Editing a nanobody against an Azospirillaceae plasmid stabilization protein

The target is a plasmid stabilization protein from Azospirillaceae: MNYSVAPLVLDDLDEIYAYVEDIEDENGADVVIDDLYNAFAKISSSPGMGHRRQDLTDHDVFFWTALKRYAVVYRKTSPIAIVRVIPWRRMEPVLLTAAGGFRI

The starting nanobody, numbered sequentially along its chain, is: DVQLVESGGGVVQPGGSLRLSCVASGYALSNNWFGWYRQAPGKEREKVAHIFPFMFARYADSAKGRFTISRDESKNTVYLQMNSLRPEDTAAYYCRARLINNSEDYWGQGTLVTVSS

Computed backbone of the complex, before any changes:
Amino acid sequence: MNYSVAPLVLDDLDEIYAYVEDIEDENGADVVIDDLYNAFAKISSSPGMGHRRQDLTDHDVFFWTALKRYAVVYRKTSPIAIVRVIPWRRMEPVLLTAAGGFRI
Amino acid sequence: DVQLVESGGGVVQPGGSLRLSCVASGYALSNNWFGWYRQAPGKEREKVAHIFPFMFARYADSAKGRFTISRDESKNTVYLQMNSLRPEDTAAYYCRARLINNSEDYWGQGTLVTVSS
């Protein structure tokens, strides 16, 4: 794979899996996670597709919308680093900052 | 053409361990998802565990704490380490692969696990 994932991404994916499994089923959750991994690969090959959100964070990160509902947050490092995956409806500045600050 | 071949099944005493292997072939496919299923005589097939990239794994309640799914990309192989085996784990075990962005499933032929005294 030509990208890395931060430990928090695994927690984010686990929450997404549990949510989709509850409202659909295991197969639906499996498909959503597969599509998110496909989005990570796409970002890795075309990292310029994302955009900054200075209203949410001052960290050097980019945002890409996957599945019309998830913000994939990444850094343009070598390799590309996926740092968070958060539903847009749950996006708040405090969730992106660990000091009131961004946790990566 | 995707092919999945399971191995490592056998007869083991209660409390014993086995490691199942599933070798995938068909290098035209980039497979991001693997699972292990089992079917005991007279029962429906049930999921035991599955794994995504970066060791993101999930387990059925019956397997938690005893079984571990893993993958070795260099050997194109998925493993199921089964510890603390019980007679209730007796079943045919099947490897499953699913292609990303499509609904096609691929299944192995199965490997038999028998846990008895």
């Amino acid at each position: 794979m030509n990208y890395s994932v931060a430990p928090l991404v695994l927690d984010d994916l686990d929450e997404i899996y549990a949510y989709v499994e509850d409202i659909e089923d295991e197969n639906g959750a499996d498909v959503v996670i597969d599509d998110l991994y496909n989005a990570f690969a796409k970002i890795s090959s075309s990292p310029g597709m994302g955009h900054r959100r200075q209203d949410l964070t001052d960290h050097d990160v980019f945002f890409w919308t996957a599945l019309k509902r998830y913000a994939v947050v990444y850094r343009k490092t070598s390799p590309i680093a996926i740092v968070r995956v958060i539903p847009w409806r749950r996006m708040e500045p405090v969730l992106l900052t660990a000091a009131g600050g961004f946790r990566i | 053409d995707v092919q999945l071949v399971e191995s490592g099944g056998g007869v083991v005493q209660p409390g014993g361990s086995l490691r199942l292997s599933c070798v995938a072939s068909g290098y035209a496919l980039s497979n991001n998802w693997f699972g292990w299923y089992r079917q005991a005589p007279g029962k429906e097939r049930e999921k035991v565990a599955h794994i995504f990239p970066f060791m993101f794994a999930r387990y059925a309640d019956s397997a938690k704490g005893r079984f571990t799914i893993s993958r070795d990309e260099s050997k194109n192989t998925v493993y199921l380490q089964m510890n603390s085996l019980r007679p209730e784990d007796t079943a045919a075990y099947y490897c499953r692969a699913r292609l990303i962005n499509n609904s096609e499933d691929y299944w192995g032929q199965g490997t038999l696990v028998t846990v008895s005294s």

Nothing here is measured in the lab; structures and outcomes alike are computed predictions.

In the first trial, the binder is altered by Phe52→Arg and Asn101→Gly, and its predicted grip stays about the same. In CDR2, Phe52 lies against the target's Tyr17, Ile33 and Tyr37. Arginine gives up Tyr17, keeps the other two and adds salt bridges to the target's Asp30 and Asp34. Position 101, in CDR3, only grazes the target either way. The new charge pairs bring no net gain, and the starting design remains the incumbent.

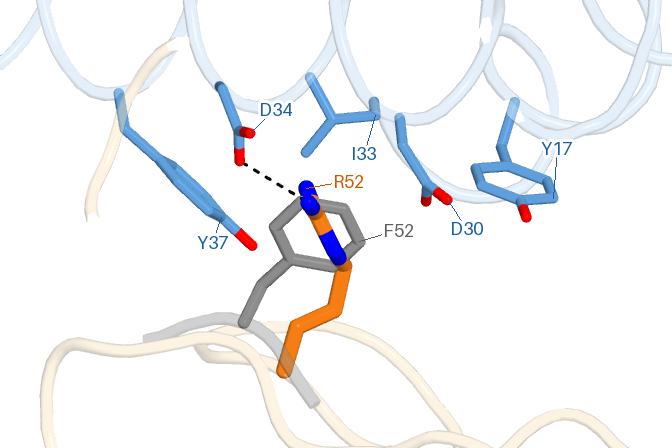
Phe52→Arg beside the target's Tyr17, Asp30, Ile33, Asp34 and Tyr37, with the old side chain gray, the new one orange and target residues blue. In every panel, a dashed line is a polar contact in that particular model; only those that persist from model to model count as bonds in the text.

The next trial pairs Leu29→Ile with Phe52→Arg, and is predicted to outperform the incumbent. The pose shifts, and Arg52 bridges the target's Asp30 and Asp34, rests on Ile33 and hydrogen-bonds to Tyr37. Position 29, in CDR1, has no lasting contact before or after. Arginine plausibly suits this acidic patch, but having only tied with a different partner edit, it cannot take sole credit. Both edits carry forward.

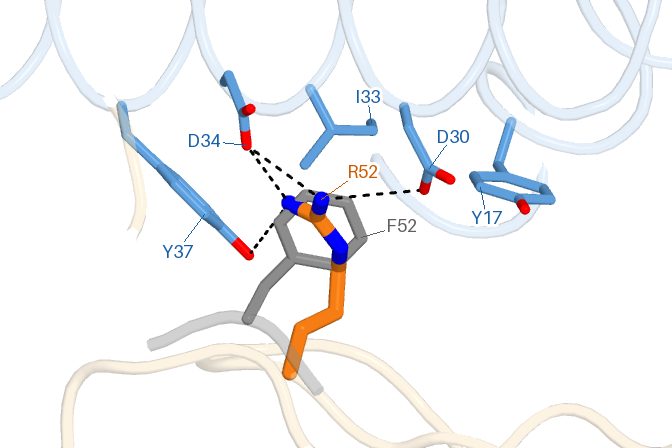
Phe52→Arg with the target's Tyr17, Asp30, Ile33, Asp34 and Tyr37.

With Asn31→Asp, the modelled binder appears to bind just as tightly. This CDR1 residue goes from no stable contact to brushing the target's Met1, probably too peripheral for its charge to matter. The edit is not kept.

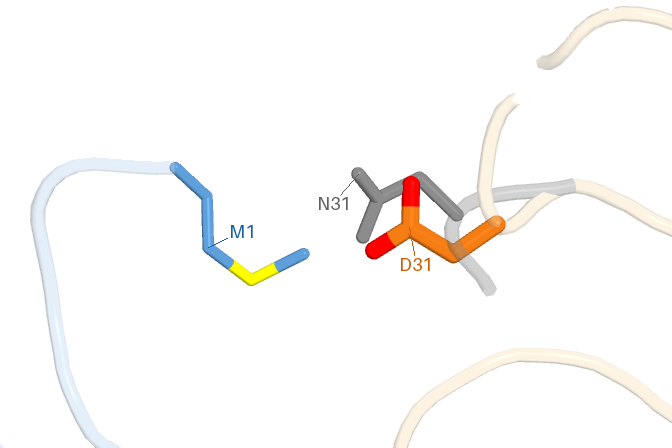
Asn31→Asp near the target's Met1.

The Ile100→Glu variant and the incumbent are also predicted to bind about equally. In CDR3, isoleucine leans on the target's Asp34 and Tyr37, whereas glutamate makes no lasting contact. The binder's His50 gains packing on the target's Tyr17, and its Arg98 a salt bridge to Asp30, which may compensate. Ile100 stays.

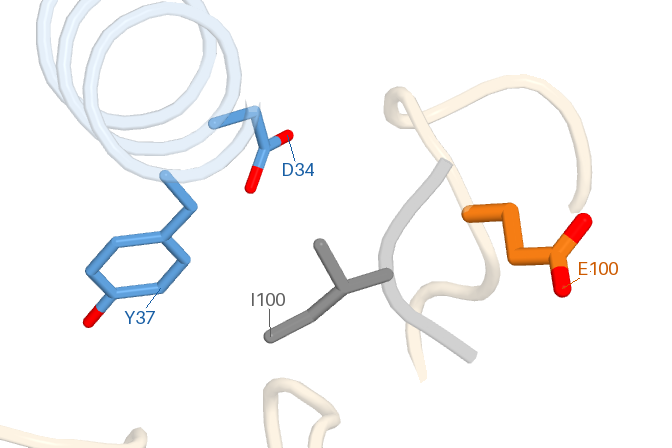
Ile100→Glu with the target's Asp34 and Tyr37.

Arg58→Gln and Arg98→Phe together greatly weaken predicted binding. In the incumbent, Arg58 of CDR2 pairs with the target's Asp14 and Glu21 and lies against Tyr17, while Arg98 of CDR3 pairs with Asp34. The variant cannot be placed reliably, so its contacts are unknown. Removing two positive charges from an acidic interface is a likely cause, and both arginines stay.

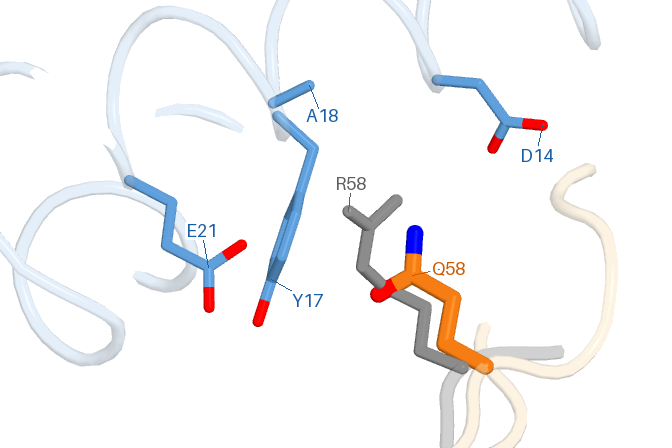
Arg58→Gln with the target's Asp14, Tyr17, Ala18 and Glu21.

Relative to the incumbent, Trp33→Tyr with Ala57→Ile makes the predicted interaction stronger. Either ring at CDR1 position 33 only skims the target's Asp30, and CDR2 position 57 has no steady contact before or after. Elsewhere, the binder's framework Lys47 gains a hydrogen bond to the target's Tyr17 and packing on Glu26, while other contacts lapse. The effect may be indirect, and cannot be assigned to either edit. Both carry forward.

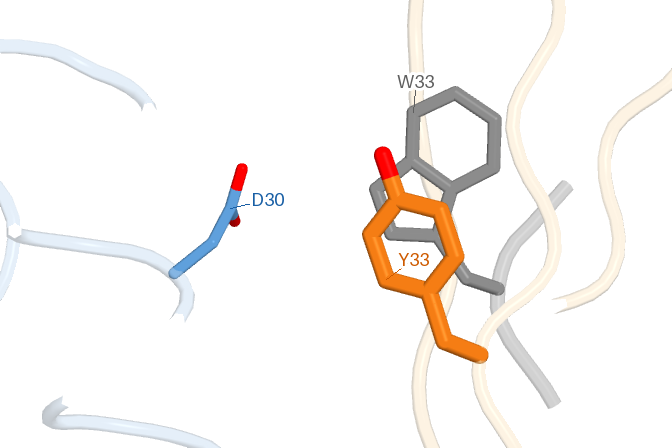
Trp33→Tyr near the target's Asp30.

The binder is next altered by Arg52→Gln and Arg58→Pro, and its predicted grip loosens sharply. No trustworthy pose emerges. Neither replacement can form the arginines' salt bridges, from position 52 to the target's Asp30 and Asp34 and from 58 to Asp14 and Glu21. Proline may also distort the backbone. The incumbent stands.

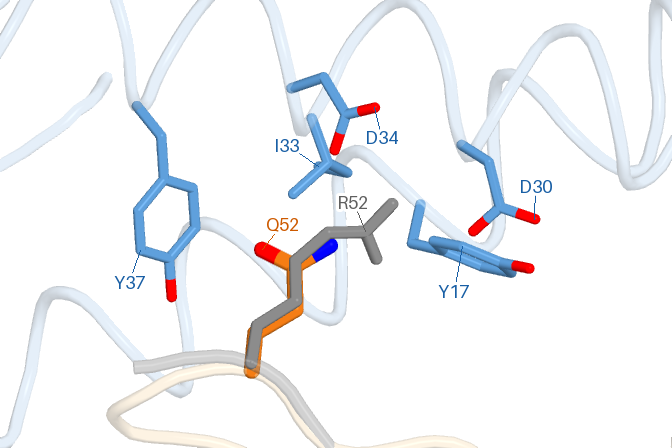
Arg52→Gln, with the variant laid onto the earlier design's pose, among the target's Tyr17, Asp30, Ile33, Asp34 and Tyr37.

The combination of Tyr33→Arg and Arg52→Glu is predicted to fall far short of the incumbent. Arg33 takes over the salt bridges to the target's Asp30 and Asp34, while Glu52 makes only a hydrogen bond to the target's Tyr37, losing the packing on Ile33. Supplying the charge from another position is apparently not enough, perhaps because glutamate now sits near two aspartates. Neither edit is kept.

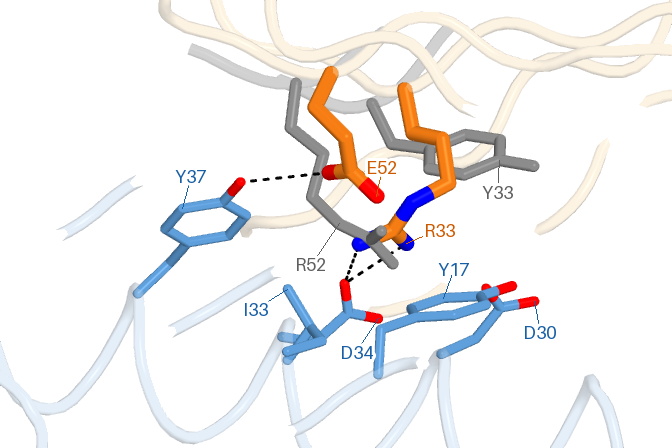
Arg52→Glu and Tyr33→Arg with the target's Tyr17, Asp30, Ile33, Asp34 and Tyr37.

With His50→Asn and Phe54→Ile, both in CDR2, the modelled binder appears to bind far less tightly. His50 rests on the target's Tyr17, but asparagine merely grazes Asp30. Phe54 covers Met1, Tyr3 and Val5 at the target's N-terminus, and isoleucine reaches only Val5. Losing either ring could account for the drop, and both are retained.

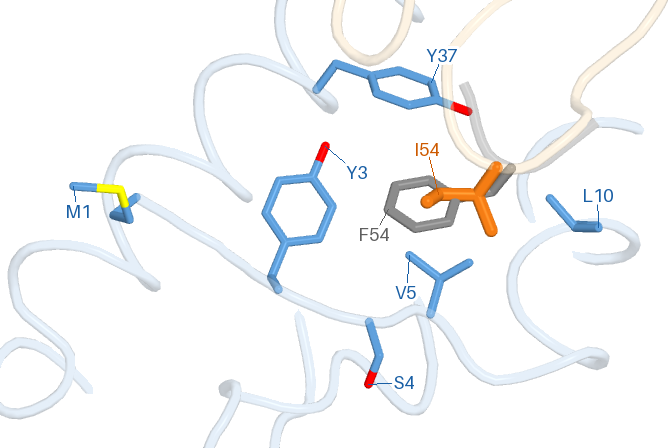
Phe54→Ile with the target's Met1, Tyr3, Ser4, Val5, Leu10 and Tyr37.

Against the incumbent, the variant carrying Arg52→Gln and Arg98→Pro is expected to bind much more weakly. Gln52 keeps only the packing on the target's Tyr37, and Pro98 has no stable contact. The target's Asp34 thus loses both arginine partners, a likely cost, though proline could also disturb CDR3. The pair is discarded.

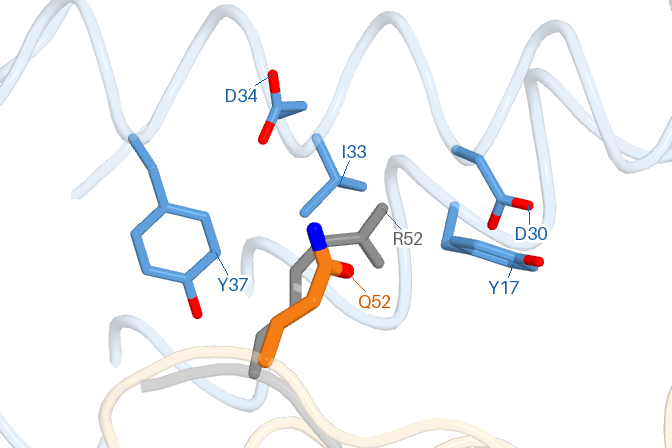
Arg52→Gln with the target's Tyr17, Asp30, Ile33, Asp34 and Tyr37.

Met55→Asn in the binder strengthens predicted binding. Both side chains at this CDR2 position only brush the target's Leu10, so the contacts do not explain the gain. Asparagine might favor the local loop shape, but that is conjecture. This variant becomes the incumbent.

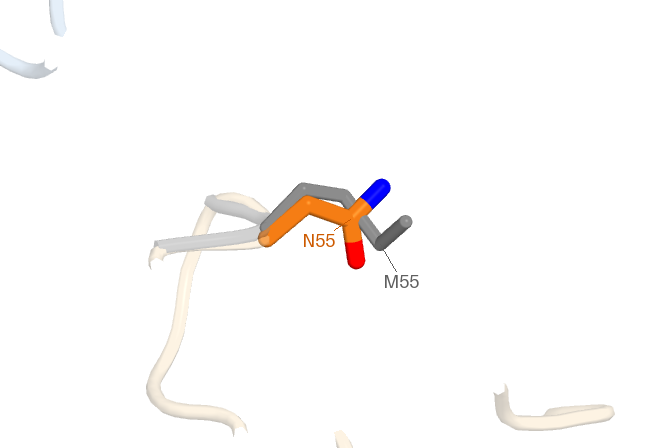
Met55→Asn, with no target residue close enough to be drawn.

Relative to that design, Pro53→Gly with Phe54→Ile makes the predicted interaction much weaker. Pro53, in CDR2, nestles against the target's Met1 and Tyr37, with a backbone hydrogen bond to the latter; glycine hardly reaches Tyr37. Ile54 holds Tyr3 and Val5 but loses Met1. A more flexible loop with less nonpolar surface probably fits this site poorly, and neither edit is kept.

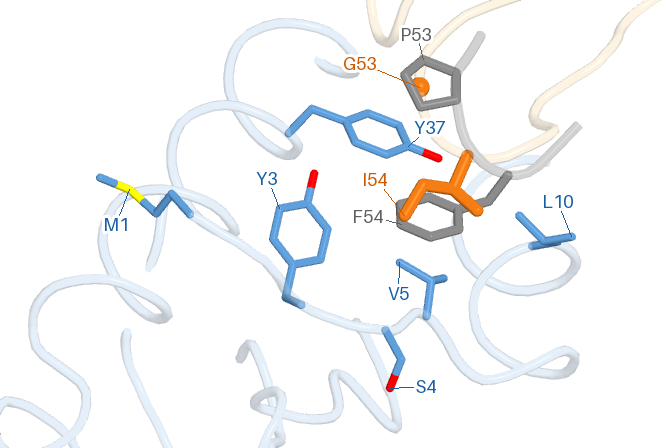
Phe54→Ile and Pro53→Gly with the target's Met1, Tyr3, Ser4, Val5, Leu10 and Tyr37.

The binder is then altered by Ile100→Leu and Asn101→Gly, leaving its predicted grip about as it was. Ile100 lies on the target's Tyr37 and makes a backbone hydrogen bond to Asn38. Leucine only skims Asn38, as does either residue at 101. As with glutamate at 100, this part of CDR3 seems tolerant. The incumbent stays.

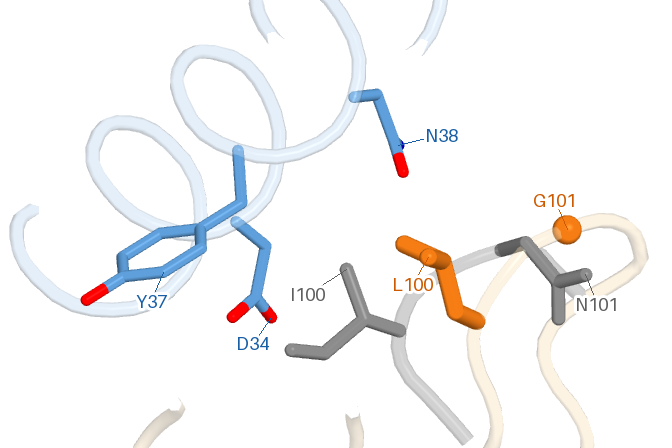
Ile100→Leu and Asn101→Gly with the target's Asp34, Tyr37 and Asn38.

Phe54→Ile paired with Arg58→Phe is predicted to underperform the incumbent by a wide margin. Here Ile54 still touches the target's Met1, Tyr3 and Val5, and Phe58 still lies on Tyr17, but the salt bridges to Asp14 and Glu21 are gone. That points toward the lost charge, although every variant with Ile54 has also fared badly. Both edits are dropped.

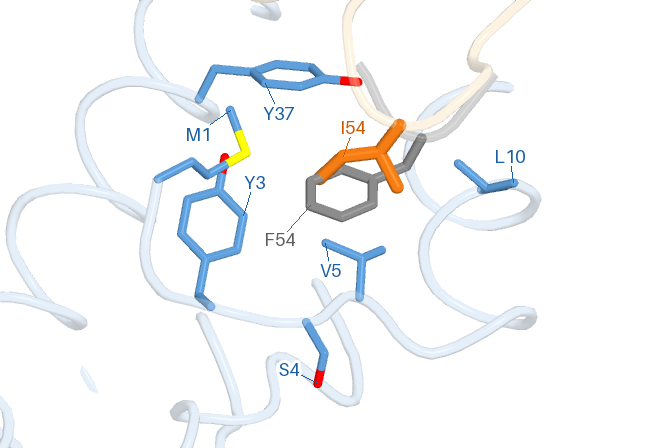
Phe54→Ile with the target's Met1, Tyr3, Ser4, Val5, Leu10 and Tyr37.

With Phe56→Val, the modelled binder appears to bind much less tightly. This CDR2 ring spans Leu13, Asp14, Tyr17 and Ile33 on the target's helices, whereas valine reaches only Leu10. New salt bridges from the binder's Lys47 and Arg96 do not make up for it. The edit comes alone, so the loss traces to this position, where a small side chain probably cannot cover the hydrophobic patch. Phe56 stays.

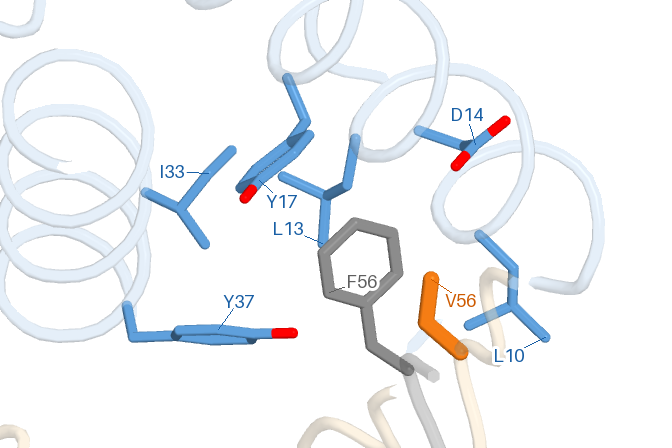
Phe56→Val with the target's Leu10, Leu13, Asp14, Tyr17, Ile33 and Tyr37.

The variant with Phe54→Val and Phe56→Val is likewise expected to bind far more weakly than the incumbent. It gives up the rings covering the target's N-terminus and its Leu13 and Ile33 patch, and has no reliable pose. Since Val56 alone is already costly, this says little about position 54. Neither edit is kept.

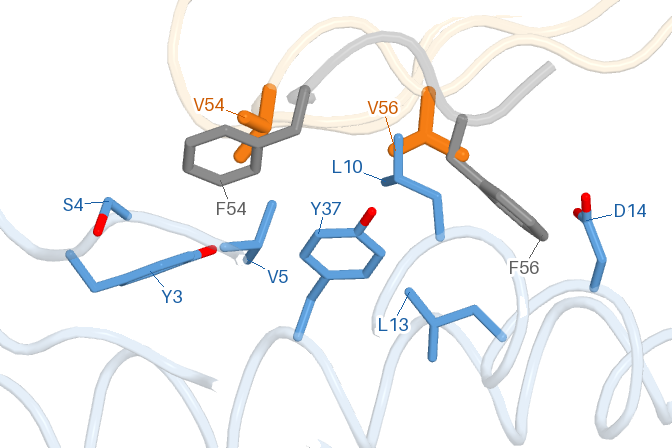
Phe54→Val and Phe56→Val with the target's Tyr3, Ser4, Val5, Leu10, Leu13, Asp14 and Tyr37.

Arg52→His and Asn55→Leu together weaken predicted binding greatly. Histidine keeps the packing on the target's Ile33 and Tyr37 and hydrogen-bonds to Asp34, but this shorter, mostly neutral side chain forms neither of arginine's salt bridges. Leu55, like asparagine, only brushes the target's Leu10. The lost charge is the more visible cause, but position 55 has mattered before with little contact. The incumbent stands.

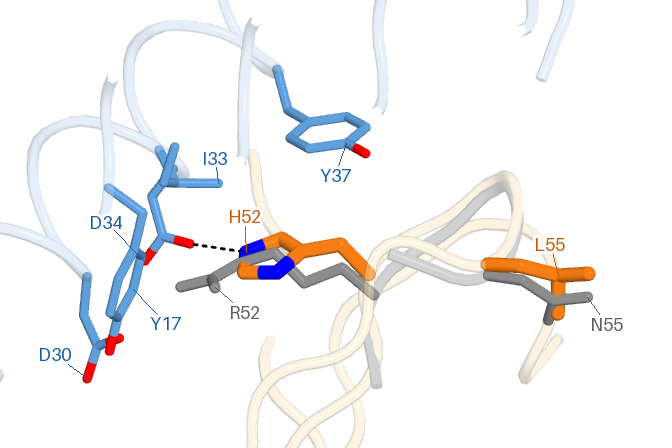
Arg52→His and Asn55→Leu with the target's Tyr17, Asp30, Ile33, Asp34 and Tyr37.

The best design overall carries Leu29→Ile, Trp33→Tyr, Phe52→Arg, Met55→Asn and Ala57→Ile. It has a confidently modelled interface and is predicted to bind far better than the start: DVQLVESGGGVVQPGGSLRLSCVASGYAISNNYFGWYRQAPGKEREKVAHIRPFNFIRYADSAKGRFTISRDESKNTVYLQMNSLRPEDTAAYYCRARLINNSEDYWGQGTLVTVSS

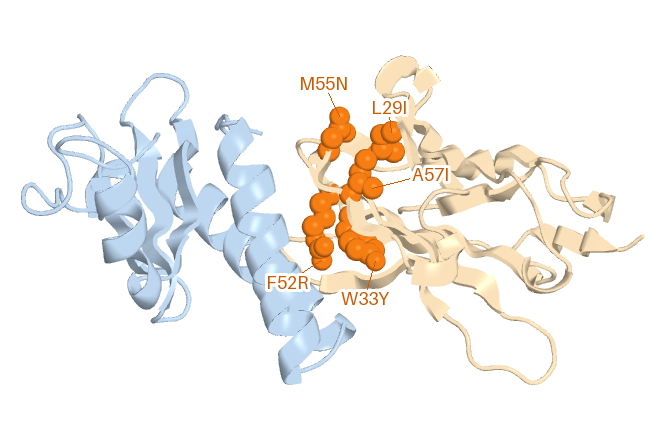
The whole final complex, with the target pale blue, the binder pale orange and side chains that differ from the start as orange spheres.

The predictions favor a binder that works mainly through CDR2, setting positive charge against the target's acidic helices and rings against its nonpolar patches. The clearest case is Phe56, over the target's Leu13, Tyr17 and Ile33. Arg52 serves the target's Asp30 and Asp34, supported by the binder's Lys47 and Arg98, while Arg58 serves Asp14 and Glu21. His50 rests on the target's Tyr17, and Pro53 and Phe54 cover its Tyr37 and N-terminus. The evidence for these positions comes from paired edits or contacts alone, so their individual weights are uncertain.

At the margins, the predictions prefer asparagine to methionine at binder position 55 and tolerate the changes tried at 31, 100 and 101. They argue against neutralizing or reversing the arginines, shrinking the phenylalanines, or replacing Pro53 with glycine.